# Tuning a nanobody against a UvrD-like helicase domain

The target is a UvrD-like helicase C-terminal domain-containing protein from Bacillales: MLNRLGIICKTETQADQLYDELKQSVTLTKLSKSSETFDVGITITTVQLAKGLEFDEVIIPYANAQVYKSEFDKSLLYIATTRAMHRLTILHEKANLSPLITDRSEEEHP

The starting nanobody, numbered sequentially along its chain: QVQLVESGGGLVQAGGSLRLSCAASGSISSFLLIGWYRQAPGKQRELVAAILGGSNINYADSVKGRFTLSRDNAKNTVYLQMNSLKPEDTAVYYCNVRSQGSYWGQGTQVTVSS

Predicted structure:
Amino acid sequence: MLNRLGIICKTETQADQLYDELKQSVTLTKLSKSSETFDVGITITTVQLAKGLEFDEVIIPYANAQVYKSEFDKSLLYIATTRAMHRLTILHEKANLSPLITDRSEEEHP
Amino acid sequence: QVQLVESGGGLVQAGGSLRLSCAASGSISSFLLIGWYRQAPGKQRELVAAILGGSNINYADSVKGRFTLSRDNAKNTVYLQMNSLKPEDTAVYYCNVRSQGSYWGQGTQVTVSS
């Protein structure tokens, strides 16, 4: 059943860094704008490139307050979270989860 | 930010079994990667087994079929069941988590006698 895992980063720099760190441990593909299809397996990409795609499971790394903080970032999170058909995992530093994920309203940052 | 407590190492005869535990502060289902590395004297640290995301588990070729990685989310603990141990498995085993950074346990010694 679960056969497409998407790791969806906010920025290309985050995706590149994470891809480099993970490629020695797991087999994964970094999605590019020139990709016409994407296969079963683990895909790392950005929110923009993931728009319109569907994954069985989505992981959103770096969901810290300092990464996702603006009103525009709310729309990015909506896009990223709605790519998941079956499972969503949101990763953040302890006590540093972006308030945009928990409240979805105006909020203070520490 | 992540505290890791390893246990379960020791001395065992070749062909024997050990079960390593790594208890983490916080939910283990919230890490990008959690698993085990090992380092034998004079060698580089190498991946043994790791869980990526919800259900993706990767094993080093040298341990496939002998080692099993599992987790208990209620106890925030990941386990490495090591069966059919060989002298070549002798190493310090380190628990590792990756979230926004990488955190390592202190290591637990596994010694397999022939």

All structures and outcomes here come from a prediction model, so real binding may differ.

## 1. Phe31→Gly/Leu32→Ile/Gly53→Phe

The binder's Leu32 rests against target Leu18, Leu22, Ile59 and Leu91. Its Phe31 only grazes target Leu91, and Gly53 grazes Glu57 and Ile59. The model predicts far weaker binding than for the starting design, which remains the running best.

No reliable pose emerges. Reshaping a well-packed leucine or adding a ring at glycine could each be responsible.

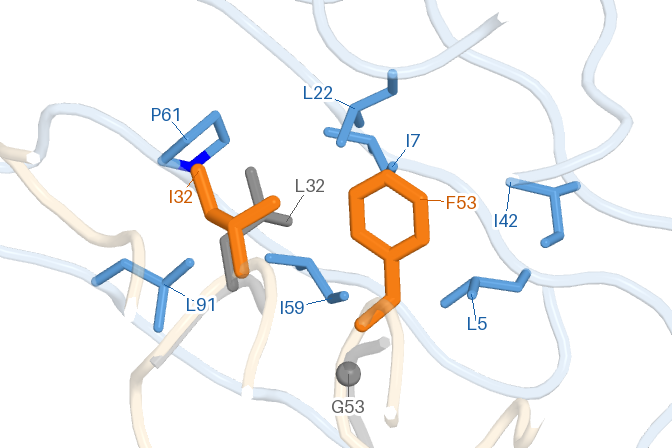
Leu32→Ile and Gly53→Phe overlaid on the earlier pose near target Leu22, Ile59 and Leu91, with old side chains gray, new ones orange and target residues blue. Only one of the repeated predictions is pictured each time, with dashes for its possible hydrogen bonds; the text follows the consensus of the predictions, so the two can differ.

## 2. Gln100→Trp

Gln100, in the binder's CDR3 loop, lies against target Tyr62 and Glu93. With tryptophan there, predicted affinity holds steady, and the running best stays.

The ring meets the same target residues, so its extra bulk seems tolerated but finds no new partner.

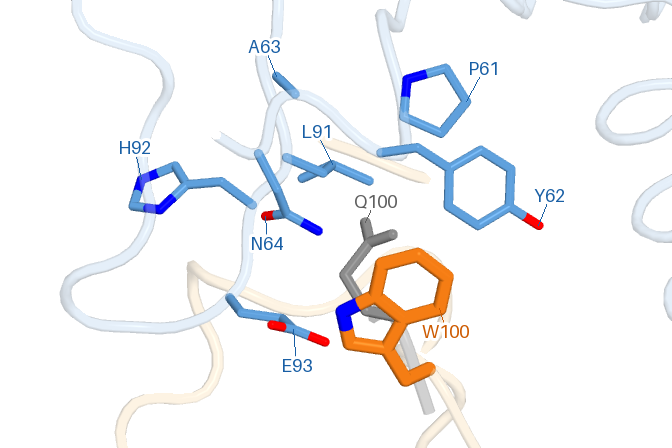
Gln100→Trp beside target Tyr62 and Glu93.

## 3. Phe31→Tyr/Gly54→Glu/Ser55→Gly

In CDR2, the binder's Gly54 backbone hydrogen-bonds to target Glu57, which Ser55 just brushes. Phe31 is marginal. This variant is expected to bind much like the running best and is not kept.

Glu54 preserves the bond, which needs no particular side chain, and adds packing on target Arg87. Tyr31 and Gly55 remain peripheral.

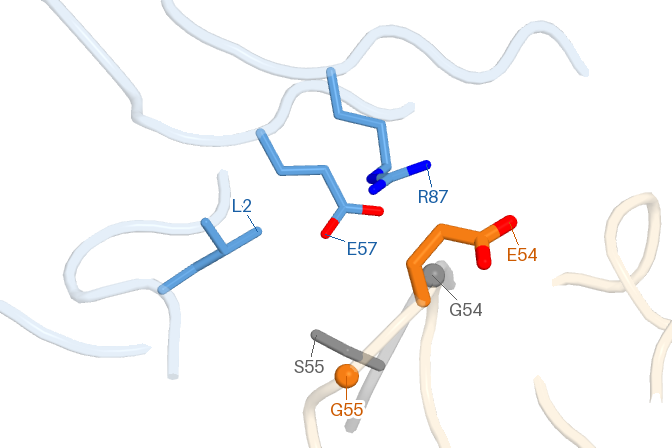
Gly54→Glu and Ser55→Gly near target Glu57 and Arg87.

## 4. Phe31→Tyr/Leu32→Gly/Ser55→Gly

Two light contacts change along with the binder's Leu32, which sits on the target's leucine-rich patch. The prediction is severely impaired binding, and the variant is dropped.

The model cannot place it confidently. Tyr31 and Gly55 were tolerated in variant 3, so suspicion falls on Gly32, which has no side chain to cover the patch.

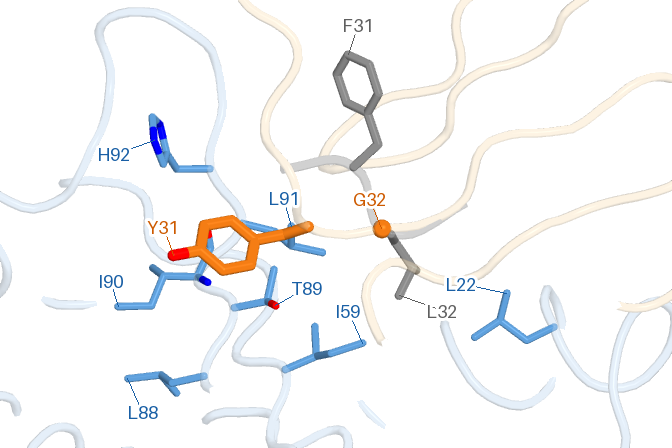
Leu32→Gly and Phe31→Tyr overlaid on the earlier pose near target Leu22, Ile59 and Leu91.

## 5. Gln100→Met

The binder's Gln100, next to target Tyr62 and Glu93, now becomes methionine. Predicted affinity rises, making this the running best.

Met100 keeps those partners and also reaches target Leu91 and His92, while the binder's Leu32 picks up target Ile7. A flexible, nonpolar chain probably settles into this surface better than glutamine's amide or tryptophan's rigid ring.

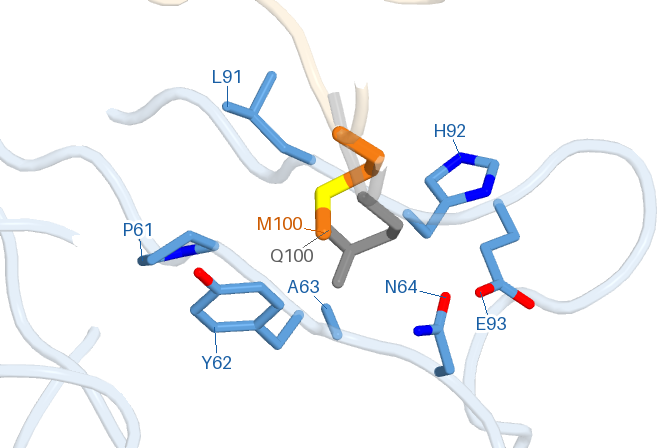
Gln100→Met among target Tyr62, Leu91, His92 and Glu93.

## 6. Ser29→Tyr

The binder's Ser29, in CDR1, has no consistent contact with the target. The tyrosine variant is predicted to bind more loosely than the running best and is set aside.

Tyr29 does reach target Lys94. The contacts don't explain the decline, but an added contact is evidently no guarantee of progress.

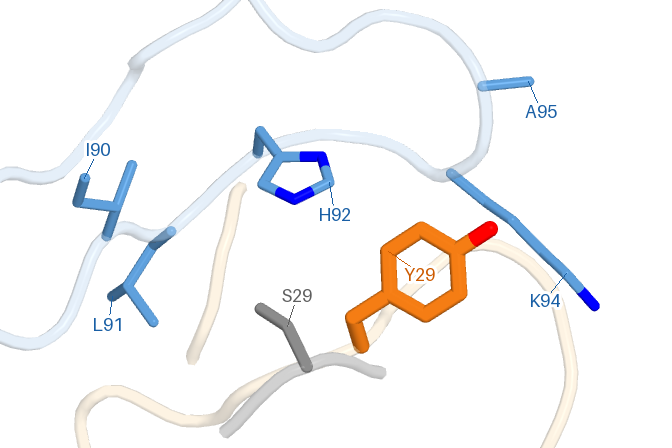
Ser29→Tyr near target Leu91, His92 and Lys94.

## 7. Leu33→Ala/Gly54→Asp/Arg98→Tyr

The binder's Arg98 forms a salt bridge with target Glu21 and leans on Leu22. Its Gly54 bonds to target Glu57, and Leu33 skims Leu22, Ser25 and Val26. The model returns much poorer binding, so the running best stands.

There is no trustworthy pose. Losing the salt bridge is a plausible cause, though the smaller Ala33 or the acidic Asp54 could contribute.

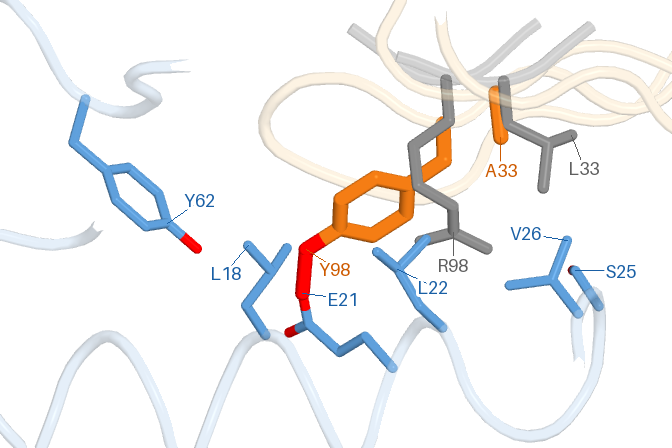
Arg98→Tyr and Leu33→Ala near target Glu21, Leu22, Ser25 and Val26.

## 8. Ser30→Asn/Phe31→Asn

In the running best, the binder's Ser30 grazes target Thr89 and Leu91, and Phe31 makes no lasting contact. With both changed, predicted affinity goes up, and the pair is carried forward.

The asparagines touch the target only lightly, around Thr89 and Leu91. The binder's Met100 gains target Pro61, while its Tyr37 loses a hydrogen bond to target Ser25. Polar residues may suit this edge of the interface, but the contacts give no clear reason and neither mutation can be singled out.

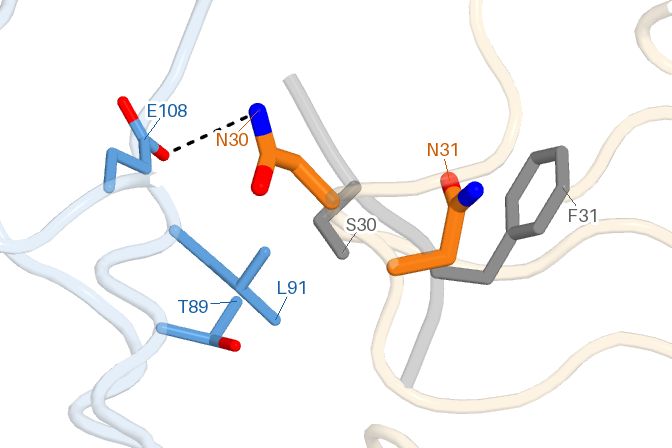
Ser30→Asn and Phe31→Asn near target Thr89 and Leu91.

## 9. Asn56→Tyr

The binder's Asn56 hydrogen-bonds to the backbone of target Asn3 and nestles against Leu5 and Ile42. Tyrosine is expected to bind about as well, leaving the running best unchanged.

The ring gives up that bond and extends the packing to target Gly41. The binder's Tyr37 regains its bond to target Ser25, while its Ser29 loses a backbone bond to target Arg87. These trades appear to cancel.

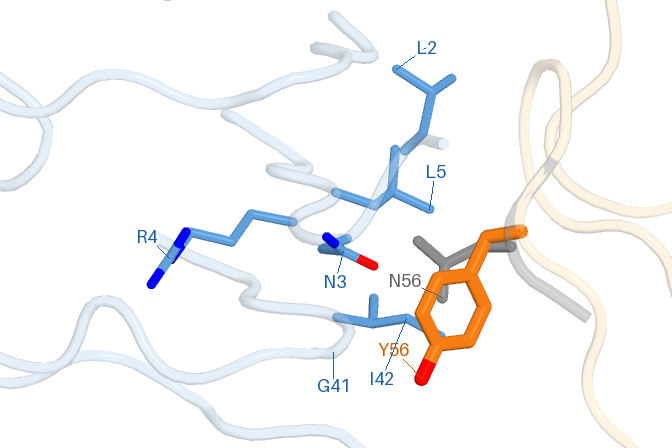
Asn56→Tyr beside target Asn3, Leu5, Gly41 and Ile42.

## 10. Leu32→Ala

The binder's Leu32 currently sits against target Ile7, Leu22 and Ile59. For alanine, the model predicts drastically weaker binding, and the leucine stays.

This single mutation is enough to leave no credible pose. A methyl group probably cannot fill the space between these hydrophobic side chains, which fits the result with glycine in variant 4.

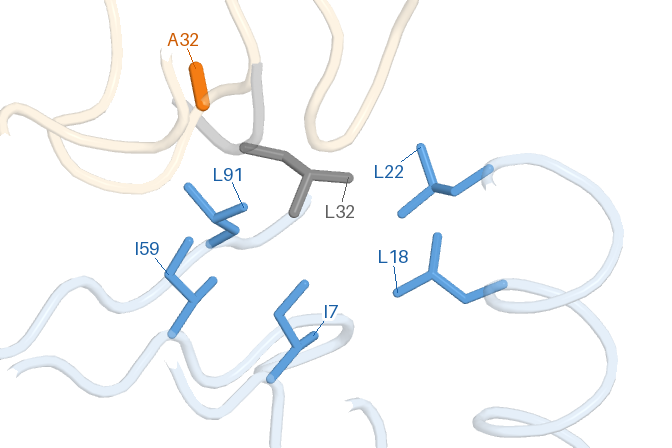
Leu32→Ala overlaid on the earlier pose among target Ile7, Leu22 and Ile59.

## 11. Asn31→Tyr/Asn56→Arg/Ser99→Pro

The binder's Asn31 and Ser99 both brush target Leu91, while Asn56 engages target Asn3, Leu5 and Ile42. Computed affinity falls, and the mutations are discarded.

Arg56 keeps target Leu5 and forms a salt bridge with Glu57, while Tyr31 and Pro99 make only glancing contact. The binder shifts, gaining some packing but losing backbone bonds from its Gly54 to target Glu57 and its Ser29 to target Arg87. The new charge pair apparently does not make up for the rearrangement.

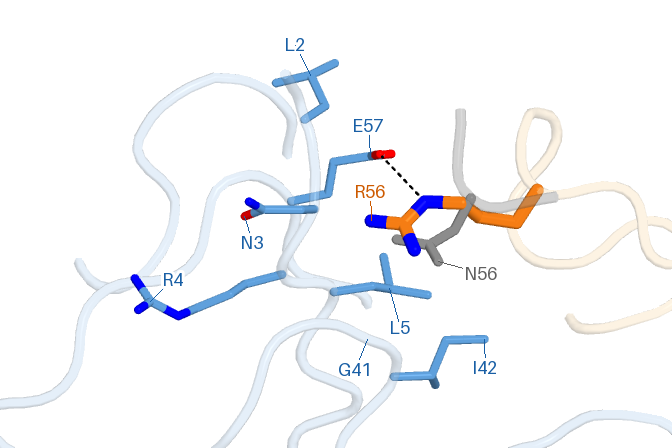
Asn56→Arg near target Leu5, Ile42 and Glu57.

## 12. Ser55→Pro/Asn58→Gln/Arg98→Asp

The binder's Ser55 skims target Asn3 and Glu57, its Asn58 rests on target Val26, and its Arg98 pairs with target Glu21. The variant is predicted to bind far more loosely and is not kept.

No dependable pose is found. Asp98 would face Glu21 with a like charge, and proline could distort CDR2, so the cause remains open.

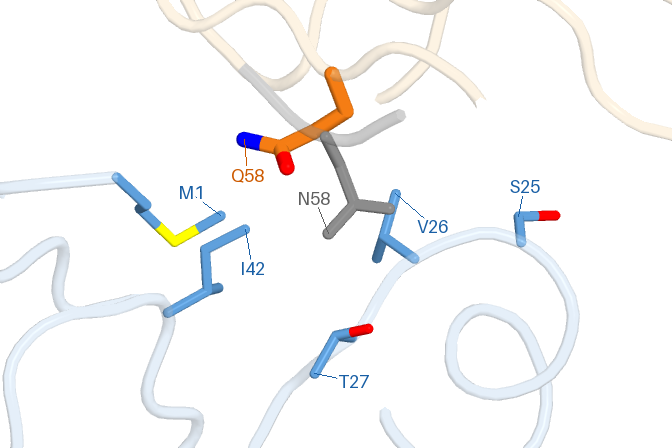
Asn58→Gln near target Ser25, Val26 and Thr27.

## 13. Ser55→Thr/Asn56→Arg

These CDR2 neighbours both meet target Asn3, Ser55 faintly and Asn56 through a hydrogen bond. The model indicates impaired binding, so the running best holds.

Arg56 keeps that bond and lies on target Gly41 and Ile42 but leaves Leu5, while Thr55 only grazes target Glu57. The binder's Ser29 again loses target Arg87. A charged side chain may suit this largely nonpolar spot poorly, though arginine is never tested alone.

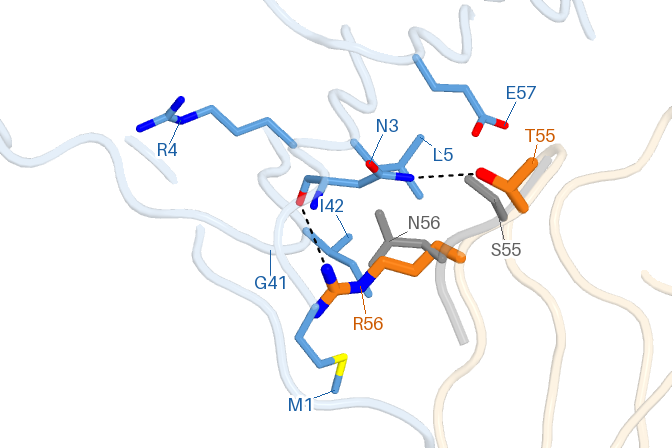
Asn56→Arg and Ser55→Thr near target Asn3, Gly41, Ile42 and Glu57.

## 14. Asn56→Tyr/Asn58→Asp

The binder's Asn56 packs against target Leu5 and Ile42, and its Asn58 against target Val26. Predicted affinity stays about level, and neither mutation is adopted.

Tyr56 sits as in variant 9. Asp58 merely brushes target Ser25, Val26 and Thr27, while the binder's Tyr37 closes in on Ser25. Firm contact at position 58 seems dispensable here.

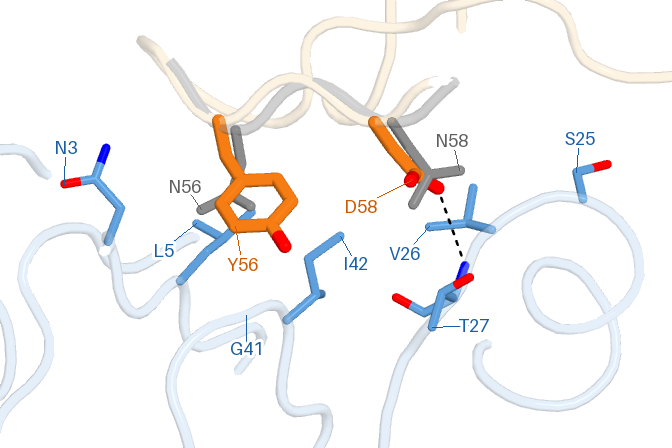
Asn56→Tyr and Asn58→Asp near target Leu5, Val26 and Ile42.

## 15. Leu33→Met/Asn56→Tyr/Ser102→Glu

The binder's Leu33 grazes target Leu22 and Val26, its Asn56 bonds to target Asn3, and its Ser102 has no regular partner. The combination is predicted to bind more tightly and becomes the running best.

Tyr56 now covers target Asn3, Leu5, Gly41 and Ile42, and its backbone bonds to Glu57. Met33 remains marginal and Glu102 stays clear of the target. The binder's Leu32 trades target Ile7 for Leu91, and its Tyr37 engages target Ser25. Tyr56 alone made little difference, so the gain presumably depends on one or both of its companions.

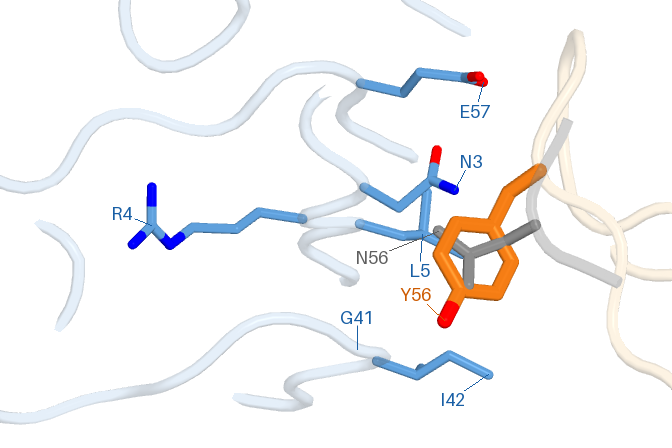
Asn56→Tyr among target Asn3, Leu5, Gly41, Ile42 and Glu57.

## 16. Gly53→Met/Tyr56→Leu

The binder's Gly53 lies just off target Glu57, Ile59 and Thr89, while Tyr56 spreads over the patch around target Leu5. Modelled binding is much weaker, and the variant is dropped.

The model settles on no convincing pose. Methionine may crowd the target's strands, and leucine offers less surface than tyrosine.

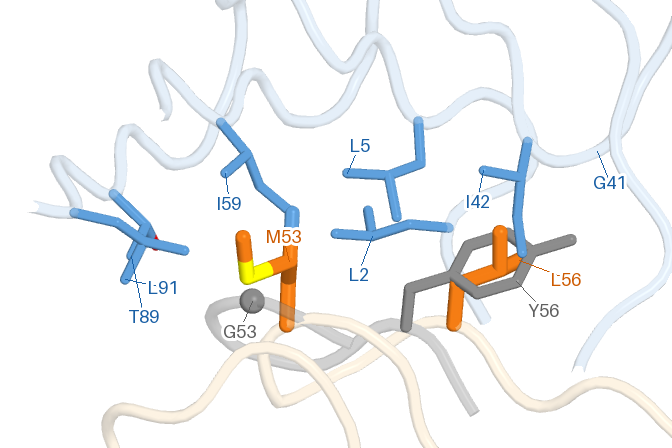
Tyr56→Leu and Gly53→Met near target Leu5, Ile42, Ile59 and Thr89.

## 17. Asn30→Asp/Asn31→Phe/Gly53→Leu

In the running best, the binder's Asn30 hydrogen-bonds to the backbone of target Ile90. Asn31 and Gly53 both sit lightly by target Thr89. Predicted affinity drops sharply, so nothing is carried forward.

Asp30, lacking an amide donor, loses the bond, and Phe31 finds no stable contact. Leu53 presses on target Ile59 and Thr89 as the binder shifts. CDR1 makes new bonds to target Ile90 and Lys94, but the backbones of binder Gly54 and Ser55 release target Glu57, probably a costly exchange.

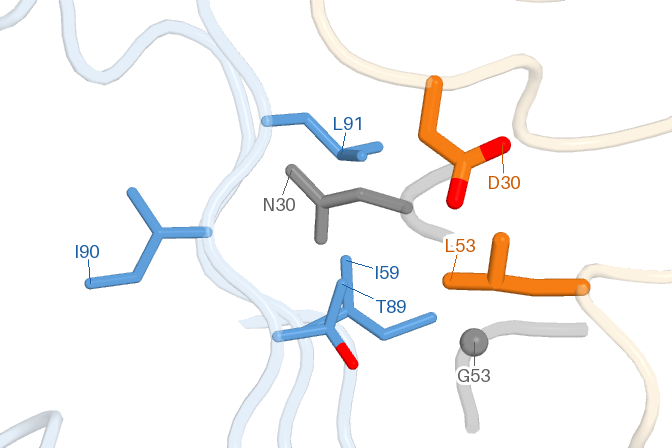
Gly53→Leu and Asn30→Asp near target Ile59, Thr89 and Ile90.

## 18. Tyr56→His/Asn58→Pro

The binder's Tyr56 combines broad packing with a backbone bond to target Glu57, and its Asn58 sits on target Val26. This variant is expected to bind less tightly and is set aside.

Pro58 keeps its partner, but His56 loses target Gly41 and Glu57. The binder's Leu52 also lets go of target Leu5 and Ile42, and its Leu32 of target Leu22. Either the smaller ring or proline's constrained backbone could be loosening the fit.

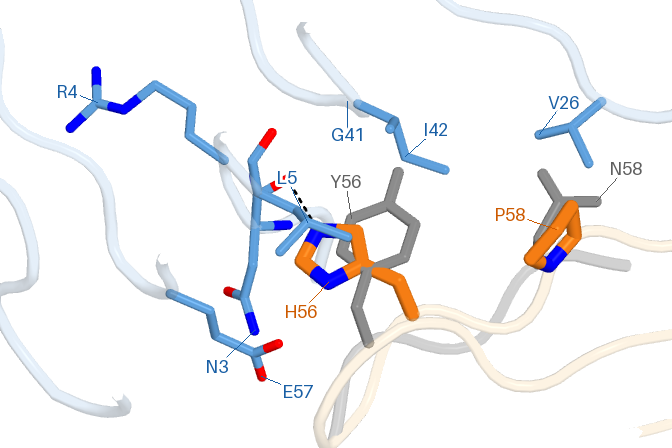
Tyr56→His and Asn58→Pro near target Leu5, Val26, Ile42 and Glu57.

## 19. Gly53→Arg

The binder's Gly53, close to target Glu57, Ile59 and Thr89, changes on its own. The model predicts greatly impaired binding, and the glycine stays.

Arg53 packs against target Ile59 and Thr89, but binder Gly54 and Ser55 lose their backbone bonds to target Glu57, just as with Leu53. A large side chain here probably props the loop away from the target or disfavors a bend that glycine allows.

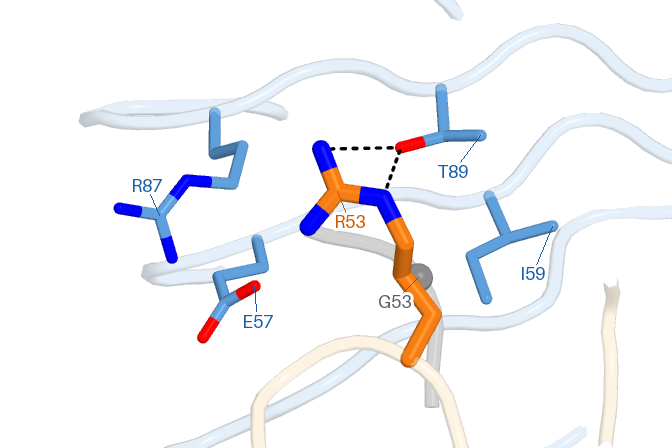
Gly53→Arg near target Glu57, Ile59 and Thr89.

## What this target wants

The best design overall is variant 15, carrying Ser30→Asn/Phe31→Asn/Leu33→Met/Asn56→Tyr/Gln100→Met/Ser102→Glu. It is predicted to bind far better than the start, with moderate confidence in the modelled interface.

Its sequence: QVQLVESGGGLVQAGGSLRLSCAASGSISNNLMIGWYRQAPGKQRELVAAILGGSYINYADSVKGRFTLSRDNAKNTVYLQMNSLKPEDTAVYYCNVRSMGEYWGQGTQVTVSS

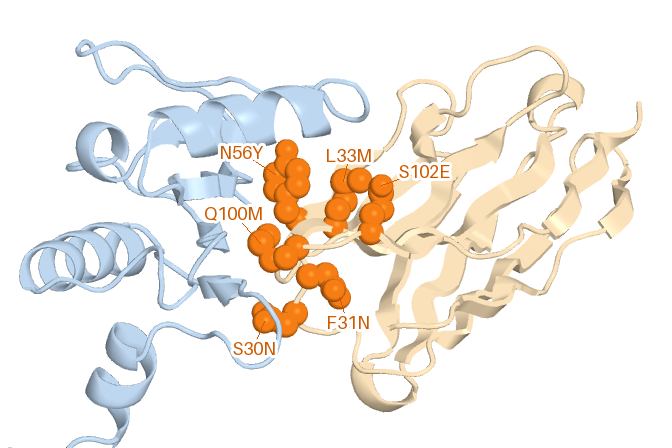
The final complex, with the target pale blue, the binder pale orange and side chains that differ from the start as orange spheres.

The predictions favor a hydrophobic centre, with binder Leu32 on target Leu22, Ile59 and Leu91. Beside it, flexible Met100 reaches target Tyr62 and Leu91 through Glu93. Binder Leu52 and Tyr56 cover target Leu5 and Ile42, although the tyrosine is part of a gain only in combination.

Around that centre, they favor keeping the polar anchors. Glycine at binder position 53 appears to let the backbone at 54 through 56 bond to target Glu57. Binder Asn30 bonds to the backbone of target Ile90, framework Tyr37 to target Ser25, and positively charged Arg98 pairs with target Glu21.

The clearest things to avoid are shrinking binder Leu32 and putting a large side chain at 53. Tyrosine at 29 also lowers predicted binding, and replacing Arg98 or placing arginine at 56 looks unfavorable, though only on evidence from combined mutations. Across these predictions, a new contact is seldom worth disturbing the central packing or the backbone bonds to target Glu57.